# Worked Problems in Binder Design: A Minibinder for a DUF4174 Protein

The target is the DUF4174 domain-containing protein from Roseibacillus persicicus.

Target sequence: MKALFASLLAMTLTLPANPLKNYQWKNRILLIHPSADQAQKEALRQLLKKEKESLANRDLVIINLSKTALDWPQVISMPGEKREELREKFALSPEGSTFILIGKDGGEKARQSDTLNLQELFTRIDGMPMRKAEMKVAK

Starting binder sequence: QKSEAVKQVRQLKKQFLRAMENATDKKEFEKAQKKFKKAVDKVIEENPDDEKELEELLDNFDDPNFVVEQ

Here is the predicted structure of the unmutated complex.
Amino acid sequence: MKALFASLLAMTLTLPANPLKNYQWKNRILLIHPSADQAQKEALRQLLKKEKESLANRDLVIINLSKTALDWPQVISMPGEKREELREKFALSPEGSTFILIGKDGGEKARQSDTLNLQELFTRIDGMPMRKAEMKVAK
Amino acid sequence: QKSEAVKQVRQLKKQFLRAMENATDKKEFEKAQKKFKKAVDKVIEENPDDEKELEELLDNFDDPNFVVEQ
């Protein structure tokens, strides 16, 4: 009875101890911590807009980790405290820009500084076993 | 030190790898993927003390050119 009561109390708590858990085995994730420079941010926004279909084809979702929220259609909105938690987890520098590829398995697969090279990330994804299986069964 | 949960996840990884190799269409692949996620999530939920070890076991599942799991 006491163990059942404790289980019910635990079940009333949300499960977001890992804010990326719901994406595991469903999506790949591009974590972005963009430069504060407005020209560089605009270039990134346009790049993500241009590559929307290539991102979707690889089940790649984009999450902003910078302190400043981004209101871009391609970027998933996340509460500030969750963004702070992820910045600490991935040991992000407060200076410069960083981009991190998280696989469907939840593991970090690549990390880029300064400028995002999205084609390099696509090449790496296309070499992954799950991606190869996805492409095999695609129409 | 190898818990029952670790053994279960290793078996699930092998089953999913074989299912991916055998899938012939998108529906079969998505079914295998959902089944794997559901099964792994259940093992982790039932074994919270092992969660860190289980996630580490999974982190290299989808590495490029991965052939043999150690």

Every structure here is modelled, and every verdict on binding comes from a score computed on the predicted interface, not from an experiment.

## Trial 1: Lys26Ser and Gln33Asp

Problem: The incumbent, meaning the best design so far, is the starting binder. Two mutations fall on its helix 2. Lys26 only grazes target Val137. Gln33 lies against target Trp25 and Met130 and hydrogen-bonds to target Lys104. What happens when they become Ser and Asp?

Solution: The pair is expected to reduce affinity greatly, so the incumbent stays. The model finds no reliable placement for the variant, which leaves no new contacts to read. One possible reason is that Asp33 puts a charge beside the largely greasy Trp25 and Met130, but the mutations came together and neither can be blamed alone.

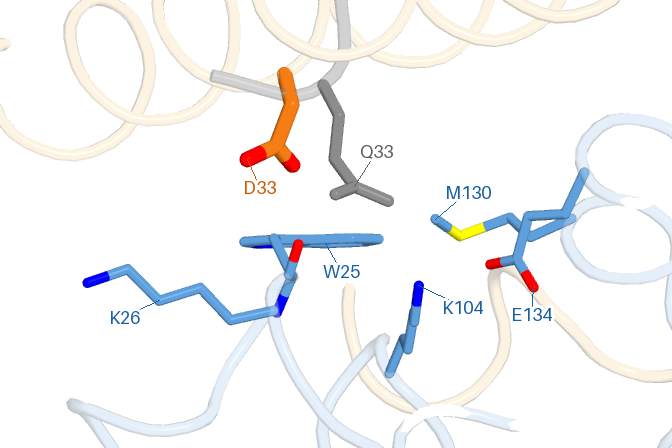
Close-up of Gln33Asp, with the old side chain in gray, the new one in orange and target residues including Trp25, Lys104 and Met130 in blue. In every panel, a dashed line is a polar contact in that particular model; a bond that most other predictions lack is treated as absent in the text.

## Trial 2: Pro64Val

Problem: Pro64 sits in the loop after helix 3 and rests on target Met128. Val is also greasy, but lacks proline's ring. Does the exchange matter?

Solution: A large loss is predicted: the mutation is expected to reduce affinity greatly, and the incumbent stays. Val64 makes only slight contact with target Pro129. Farther away, the binder loses Gln33's packing on Met130, Lys37's hydrogen bond to the backbone of Gln24, and Asp41's salt bridge with Lys21. Since both side chains are nonpolar, proline's stiffness may be what helps hold this loop in place.

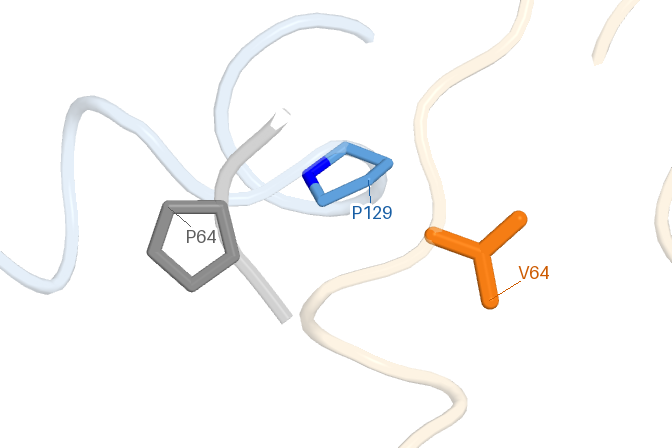
Close-up of Pro64Val, with the old binder laid onto the new pose and target Pro129 drawn.

## Trial 3: Val40Tyr and Pro64Tyr

Problem: Pro64, still packed on target Met128, now becomes Tyr. Val40, on helix 2 and just brushing target Trp25, becomes Tyr as well. Can the interface take two large aromatic rings?

Solution: Again the expected drop in affinity is large, and the incumbent is kept. No dependable pose emerges. Both rings are much bulkier than the side chains they replace, so crowding is plausible, though the trial cannot say at which position.

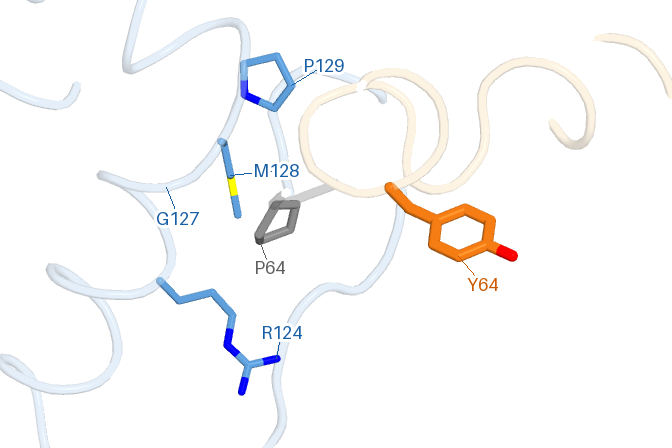
Close-up of Pro64Tyr, with the variant laid onto the earlier design's pose and target Arg124, Gly127, Met128 and Pro129 drawn.

## Trial 4: Phe16Lys and Ala23Arg

Problem: Phe16, on helix 1, packs on target Met130. Ala23, in the loop between helices 1 and 2, lightly touches target Lys136 and Val137. Both become long, positively charged residues. How does the design respond?

Solution: The double mutant is expected to reduce affinity greatly, and it is not carried forward. The model cannot place it with confidence. Lys16 would trade a greasy ring for a charge beside Met130, and Arg23 would bring a positive charge near Lys136; either could hurt, and this trial does not separate them.

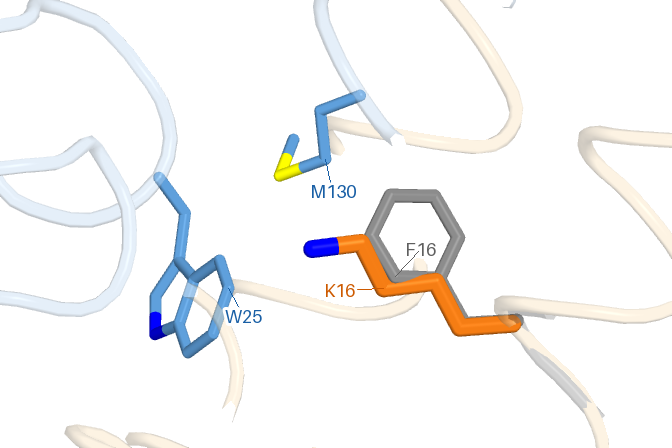
Close-up of Phe16Lys, with the variant laid onto the earlier design's pose and target Trp25 and Met130 drawn.

## Trial 5: Asp62Thr

Problem: Asp62, in the loop after helix 3, is busy. It forms a salt bridge with target Arg28, its side chain hydrogen-bonds to the backbone of Met130, its own backbone hydrogen-bonds to Asp105, and it packs on Asp105, Met128 and Met130. Can the smaller, uncharged Thr stand in?

Solution: It is expected to reduce affinity greatly, and Asp62 remains in the incumbent. The variant has no trustworthy pose. As a single mutation, this points to position 62 itself; the likely cause is the loss of the negative charge that pairs with Arg28.

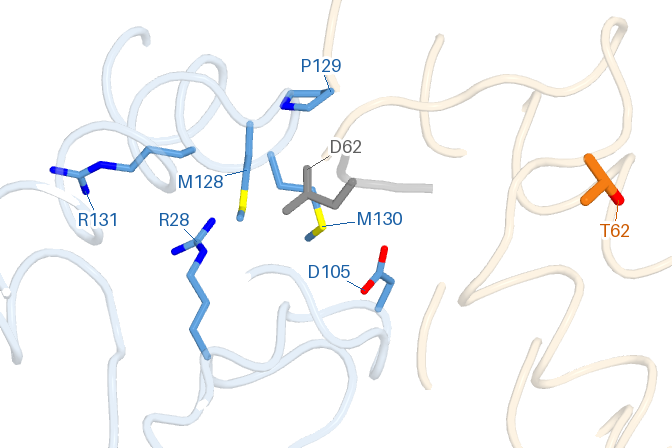
Close-up of Asp62Thr, with the variant laid onto the earlier design's pose and target residues including Arg28, Asp105, Met128 and Met130 drawn.

## Trial 6: Asn60Arg

Problem: Asn60, near the end of helix 3, makes only glancing contact with target Asp105 and Lys109. What does a long, positively charged side chain do there?

Solution: This mutation is expected to enhance affinity, and the design carrying Arg60 becomes the incumbent. Arg60 touches the same residues just as lightly, while Lys37 gains a hydrogen bond to the backbone of target Lys21. These contacts hardly explain the gain. Attraction between Arg60 and Asp105 may contribute, although nearby Lys109 would pull the other way.

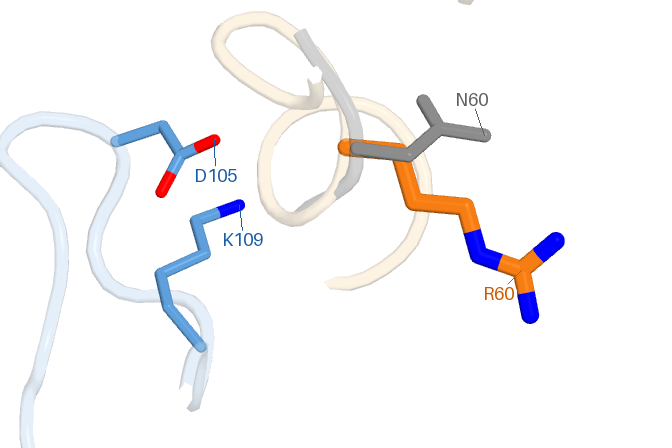
Close-up of Asn60Arg, with target Asp105 and Lys109 drawn.

## Trial 7: Gln33Leu and Asp59Gln

Problem: In the incumbent, Gln33 packs on target Met130 and hydrogen-bonds to Lys104. Asp59, on helix 3, packs on Gly107, and its backbone hydrogen-bonds to Lys109. What if the first becomes greasy and the second loses its charge?

Solution: Together they are expected to enhance affinity, so Leu33 and Gln59 both carry forward. Leu33 packs on Trp25, giving up the bond to Lys104. Gln59 keeps its backbone bond and now packs on Gly106 as well as Gly107. The backbones of Met20 and Ala23 gain hydrogen bonds to Lys136, while Lys37 loses its bond to the backbone of Lys21. A greasy Leu33 suits Trp25, but the credit belongs to the pair.

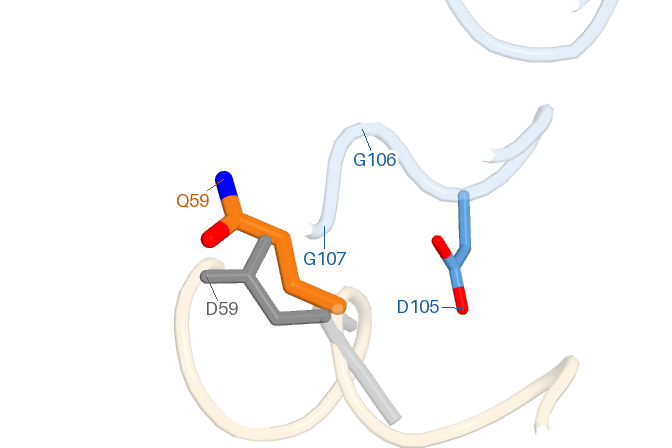
Close-up of Asp59Gln, with target Asp105, Gly106 and Gly107 drawn.

## Trial 8: Leu58His

Problem: Leu58, on helix 3, packs on target Trp25. His is flat and polar, and can hydrogen-bond. Is it a fair replacement?

Solution: Affinity is expected to be greatly reduced, and Leu58 is retained. Yet His58 still packs on Trp25 and even adds a hydrogen bond to it, so the listed contacts do not account for the fall. Perhaps a polar ring is simply costly in a greasy spot.

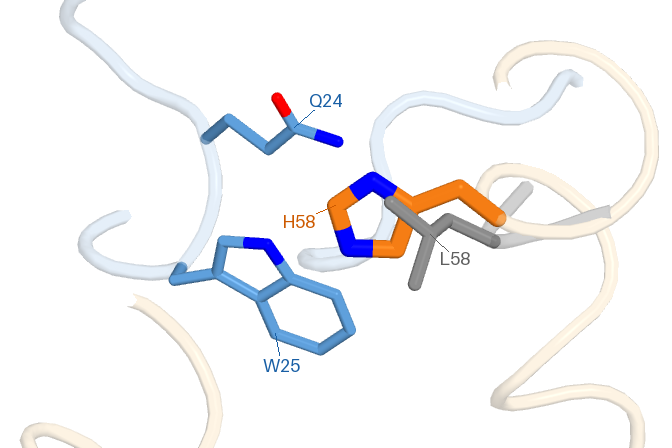
Close-up of Leu58His, with target Gln24 and Trp25 drawn.

## Trial 9: Gln15Glu

Problem: Gln15, on helix 1, has no lasting contact with the target. Does giving it a negative charge change anything?

Solution: Affinity is expected to stay about the same, and the incumbent is unchanged. Glu15 also makes no steady contact, which fits the flat result. Elsewhere, Pro64 picks up packing on target Arg124.

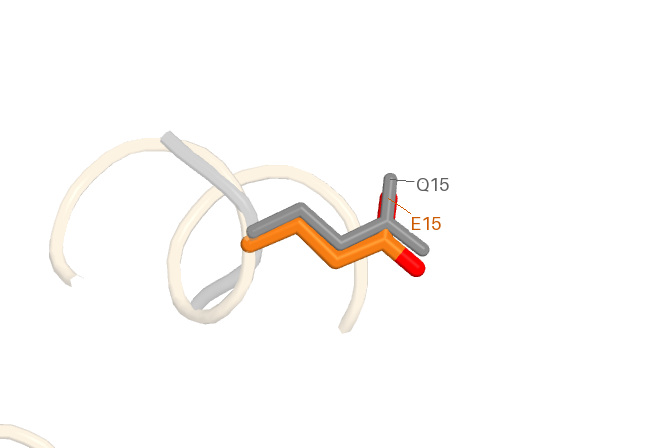
Close-up of Gln15Glu, where no target residue is close enough to be drawn.

## Trial 10: Phe16Leu, Phe36Tyr and Arg60Tyr

Problem: Three mutations arrive together. Phe16 packs on target Met130; Phe36, on helix 2, packs on Trp25; Arg60 grazes Asp105 and Lys109. What follows when they become Leu, Tyr and Tyr?

Solution: The trio is expected to reduce affinity greatly, and none of it is kept. Leu16 has no steady target contact, Tyr36 merely skims Trp25, and Tyr60 touches what Arg60 did. The backbone hydrogen bonds from Met20 and Ala23 to Lys136 disappear, as does Gln59's packing on Gly106. Leu16 may be too small to fill Phe16's place, but the blame remains shared.

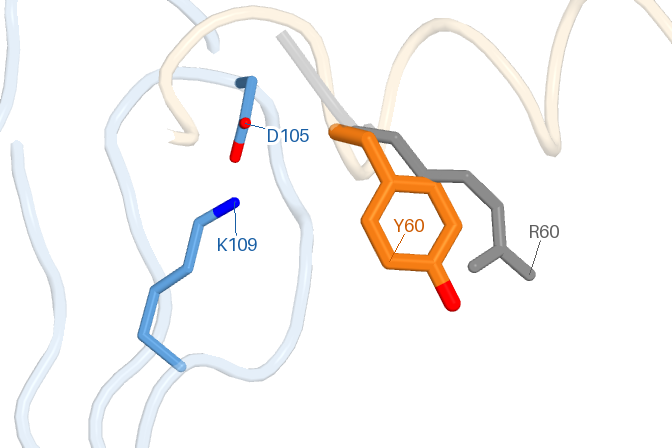
Close-up of Arg60Tyr, with target Asp105 and Lys109 drawn.

## Trial 11: Ala23His and Asp25Leu

Problem: Both mutations lie in the loop joining helices 1 and 2. The backbone of Ala23 hydrogen-bonds to target Lys136, and Asp25 brushes Val137. Will His and Leu serve here?

Solution: A large reduction in affinity is expected, and the incumbent holds. The variant yields no confident placement. His23 is much larger than Ala and may crowd the loop, though Leu25 could share responsibility.

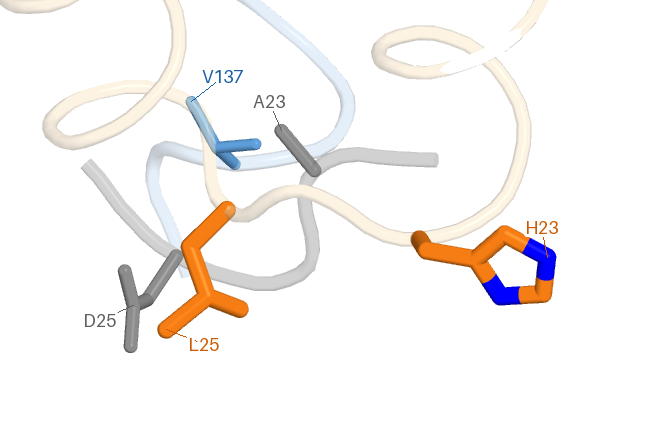
Close-up of Ala23His and Asp25Leu, with the variant laid onto the earlier design's pose and target Val137 drawn.

## Trial 12: Glu28Gln, Phe29Ile and Lys37Gln

Problem: All three positions are on helix 2. Glu28 has no steady contact, Phe29 packs on target Ala133, Glu134 and Val137, and Lys37 packs on Trp25. How does the trio compare with the incumbent?

Solution: It is expected to reduce affinity, plainly though not drastically, so it is set aside. Ile29 keeps Ala133 and Val137 but loses Glu134; Gln37 still packs on Trp25, and Gln28 touches nothing steadily. Met20 and Ala23 lose their backbone bonds to Lys136, and Phe61 loses Met130. The smaller Ile29 may cover less surface, but this trial does not isolate it.

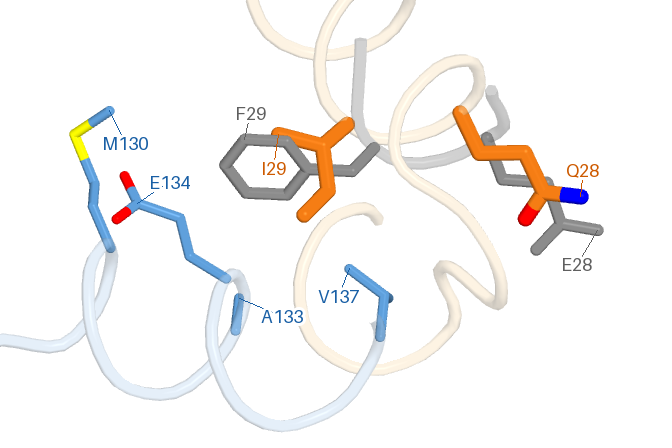
Close-up of Phe29Ile and Glu28Gln, with target Met130, Ala133, Glu134 and Val137 drawn.

## Trial 13: Lys26Tyr, Pro64Asp and Gln70Asp

Problem: Lys26 barely meets target Val137, Pro64 packs on Gly127 and Met128, and Gln70, at the chain's end, touches nothing steadily. What do Tyr, Asp and Asp bring?

Solution: No real change in affinity is expected, and the incumbent stays. Tyr26 packs properly on Val137. Asp64 keeps its neighbors and adds Arg124, with a salt bridge as opposite charges allow. Asp70 remains idle. Glu55 gains a hydrogen bond to Gln24, while Met20 loses its backbone bond to Lys136 and Asp62 its packing on Met128. Gains and losses may offset each other.

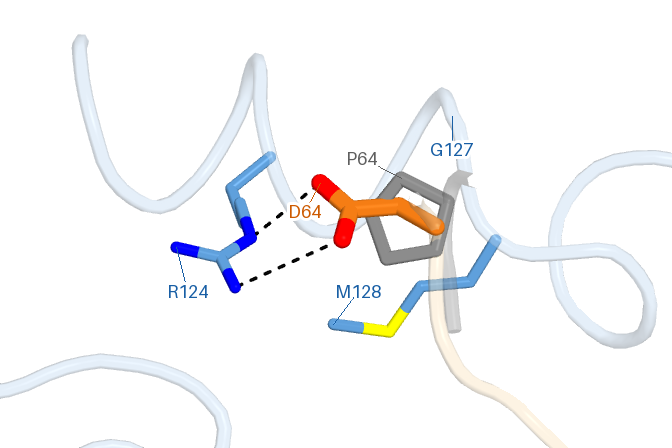
Close-up of Pro64Asp, with target Arg124, Gly127 and Met128 drawn.

## Trial 14: Asp62Tyr

Problem: In the incumbent, Asp62 packs on target Asp105, Met128 and Met130, its side chain hydrogen-bonds to the backbone of Met130, and its backbone does so to Asp105. Can a large aromatic ring replace it?

Solution: The mutation is expected to reduce affinity greatly, and Asp62 stays. Tyr62 packs on Pro129 and Met130, but both hydrogen bonds are gone. Phe29 and Leu33 gain Met130 and Phe61 gains Asp105, whereas Phe16 loses Met130, Leu58 loses Trp25 and Met20 loses its backbone bond to Lys136. As with Thr62, the negative charge is missing, and added packing does not appear to make up for it.

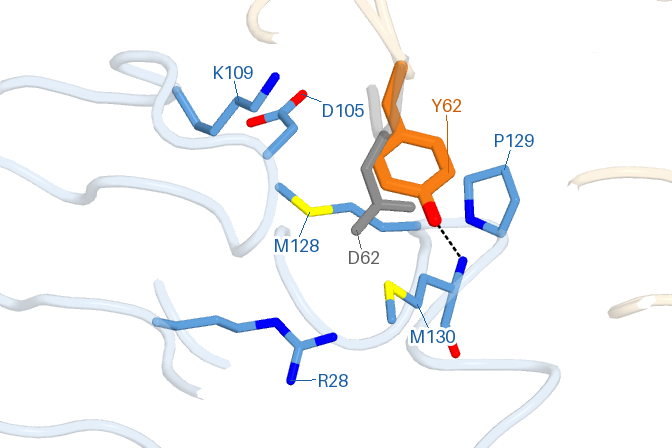
Close-up of Asp62Tyr, with target residues including Arg28, Asp105, Met128, Pro129 and Met130 drawn.

## Trial 15: Ala23Arg

Problem: Arg23 appeared earlier beside Lys16. Here it is alone, replacing an Ala whose backbone hydrogen-bonds to target Lys136. What does it do by itself?

Solution: Alone, it is still expected to reduce affinity greatly, and Ala23 remains. No reliable pose results. Arg23 is therefore enough to spoil the prediction, plausibly because it is bulky and shares its positive charge with nearby Lys136.

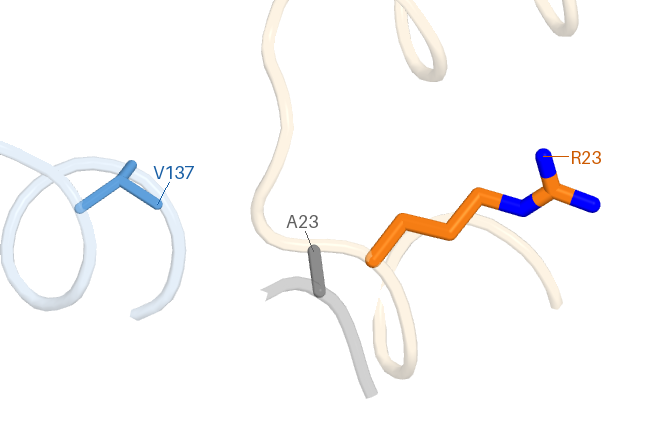
Close-up of Ala23Arg, with target Val137 drawn.

## Trial 16: Lys26Gly and Asp62Tyr

Problem: Tyr62 returns, now with Gly in place of Lys26, which only brushes target Val137. Asp62 still has its hydrogen bonds to Asp105 and Met130. Does the company of Gly26 alter the picture?

Solution: The combination is expected to reduce affinity greatly, and the incumbent stands. This time the model offers no firm pose at all. Tyr62 alone already fares this badly, probably for want of the acid; what Gly26 adds cannot be told.

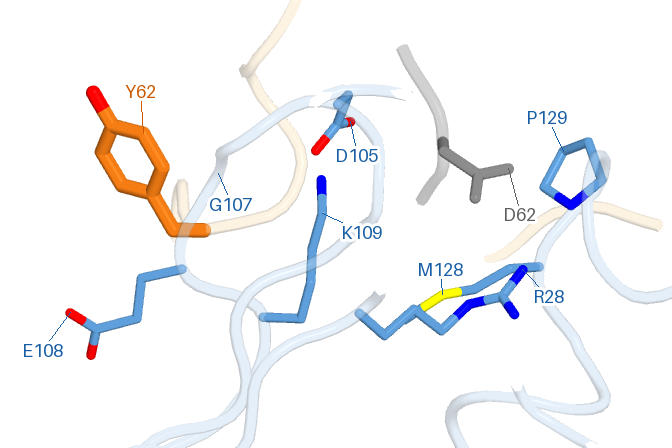
Close-up of Asp62Tyr, with the variant laid onto the earlier design's pose and target residues including Arg28, Asp105, Lys109 and Pro129 drawn.

## Trial 17: Leu33Phe

Problem: Leu33 packs on target Trp25. Would an aromatic ring do better in the same place?

Solution: Phe33 is expected to reduce affinity, a plain loss but not a large one, and Leu33 is kept. The new ring still packs on Trp25, so the contacts do not explain the result. Its extra bulk may fit less comfortably.

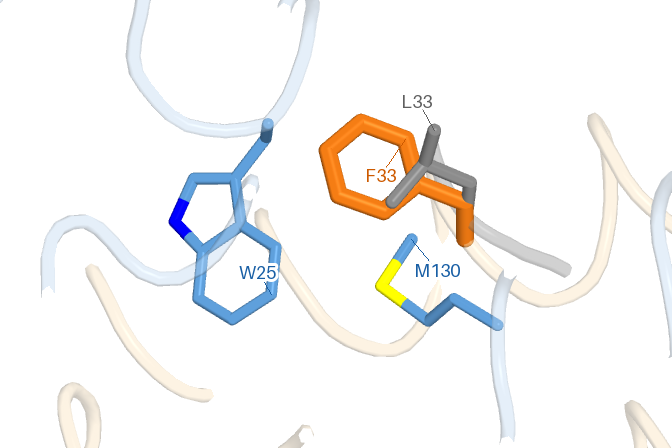
Close-up of Leu33Phe, with target Trp25 and Met130 drawn.

## Trial 18: Ala23Val, Lys37His and Leu58Ile

Problem: The backbone of Ala23 hydrogen-bonds to target Lys136, while Lys37 and Leu58 both pack on Trp25. What is the effect of a slightly larger greasy residue, an aromatic one and a reshaped aliphatic one?

Solution: The trio is expected to enhance affinity, and Val23, His37 and Ile58 all enter the incumbent. Val23 keeps the backbone bond and adds packing on Val137, a natural match of greasy surfaces. His37 and Ile58 stay on Trp25. Phe16 gains Trp25, and Phe29 and Leu33 gain Met130, while Phe36 loses Trp25, Phe61 loses Met130 and Asp62 loses Met128. No single mutation earns the credit.

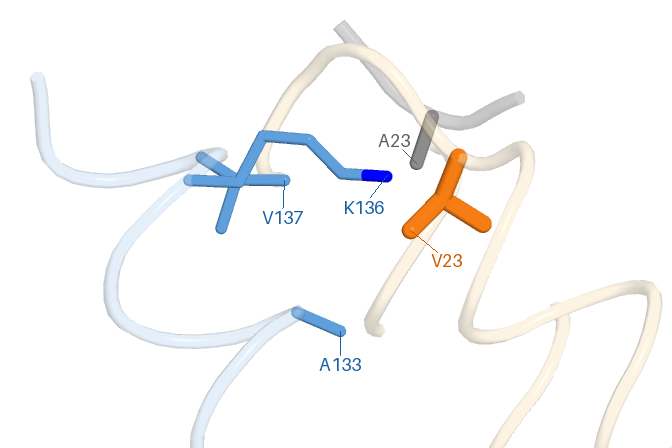
Close-up of Ala23Val, with target Ala133, Lys136 and Val137 drawn.

## Trial 19: Asp25Phe, Phe29Tyr and Leu33Met

Problem: Asp25 brushes target Val137; Phe29 packs on Met130, Ala133, Glu134 and Val137; Leu33 packs on Trp25 and Met130. Do Phe, Tyr and Met improve on them?

Solution: Affinity is expected to remain about level, so the incumbent is not replaced. Phe25 still only brushes Val137, and Met33 keeps both of Leu33's partners. Tyr29 gains a hydrogen bond to Glu134 but loses Met130, and Asp41 loses its salt bridge with Lys21. The new polar contact may be balanced by what is lost.

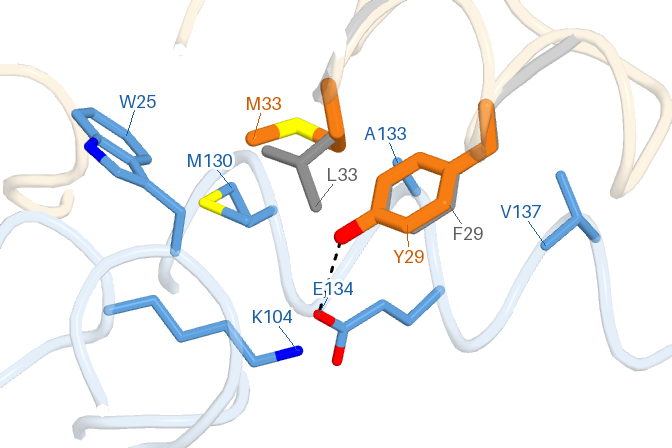
Close-up of Phe29Tyr and Leu33Met, with target residues including Trp25, Met130, Ala133, Glu134 and Val137 drawn.

## The Best Design

The best design overall is the one from Trial 18, carrying Ala23Val, Gln33Leu, Lys37His, Leu58Ile, Asp59Gln and Asn60Arg. It is expected to enhance affinity greatly relative to the starting binder.

Final binder sequence: QKSEAVKQVRQLKKQFLRAMENVTDKKEFEKALKKFHKAVDKVIEENPDDEKELEELIQRFDDPNFVVEQ

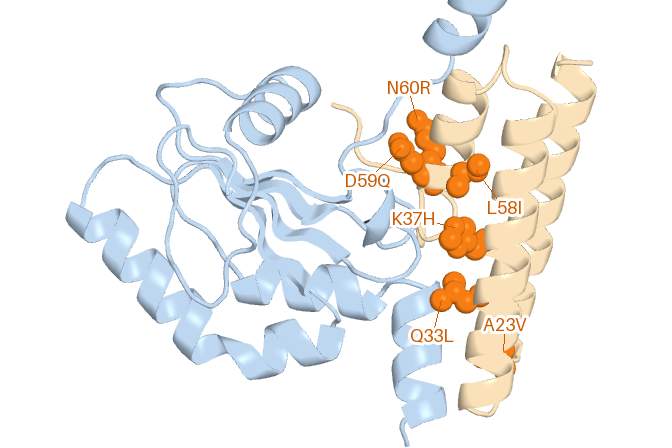
The whole final complex, with the target in pale blue, the binder in pale orange and the side chains that differ from the start as orange spheres.

## What This Target Wants from a Binder

The predictions favor a greasy core around target Trp25 and Met130. Binder position 16 appears to want Phe: Lys and Leu both appear in strongly weakened designs, though always with other mutations. Position 58 favors an aliphatic residue, Leu or Ile, over His. At 33, Leu does well and Met seems tolerated, while Phe is predicted to be worse and Asp appears in a failed pair. Position 29 favors a large aromatic; Tyr seems acceptable, and Ile appears only in a weaker trio.

At the rim, Asp62 is the clearest requirement, since neither Thr nor Tyr replaces it. Position 23 favors a small greasy residue, Ala or Val, near Lys136 and Val137; Arg there is predicted to be harmful even alone, and His fails in company. Position 64 is subtler: Pro is favored over Val, Tyr fails in a pair, and Asp is tolerated in a trio, where it reaches Arg124. Gln59 and Arg60 belong to the best design, but Gln59 was never tested alone, and Arg60's benefit is not explained by its contacts. Asp41 and Asp63, which pair with Lys21 and Lys109, were never mutated; keeping them is sensible but untested.

What the predictions advise against is charge or polarity in the greasy core, bulk at position 23, and loss of the acid at 62. They also caution that a new contact, such as His58's hydrogen bond or Tyr62's packing, does not by itself promise a better binder.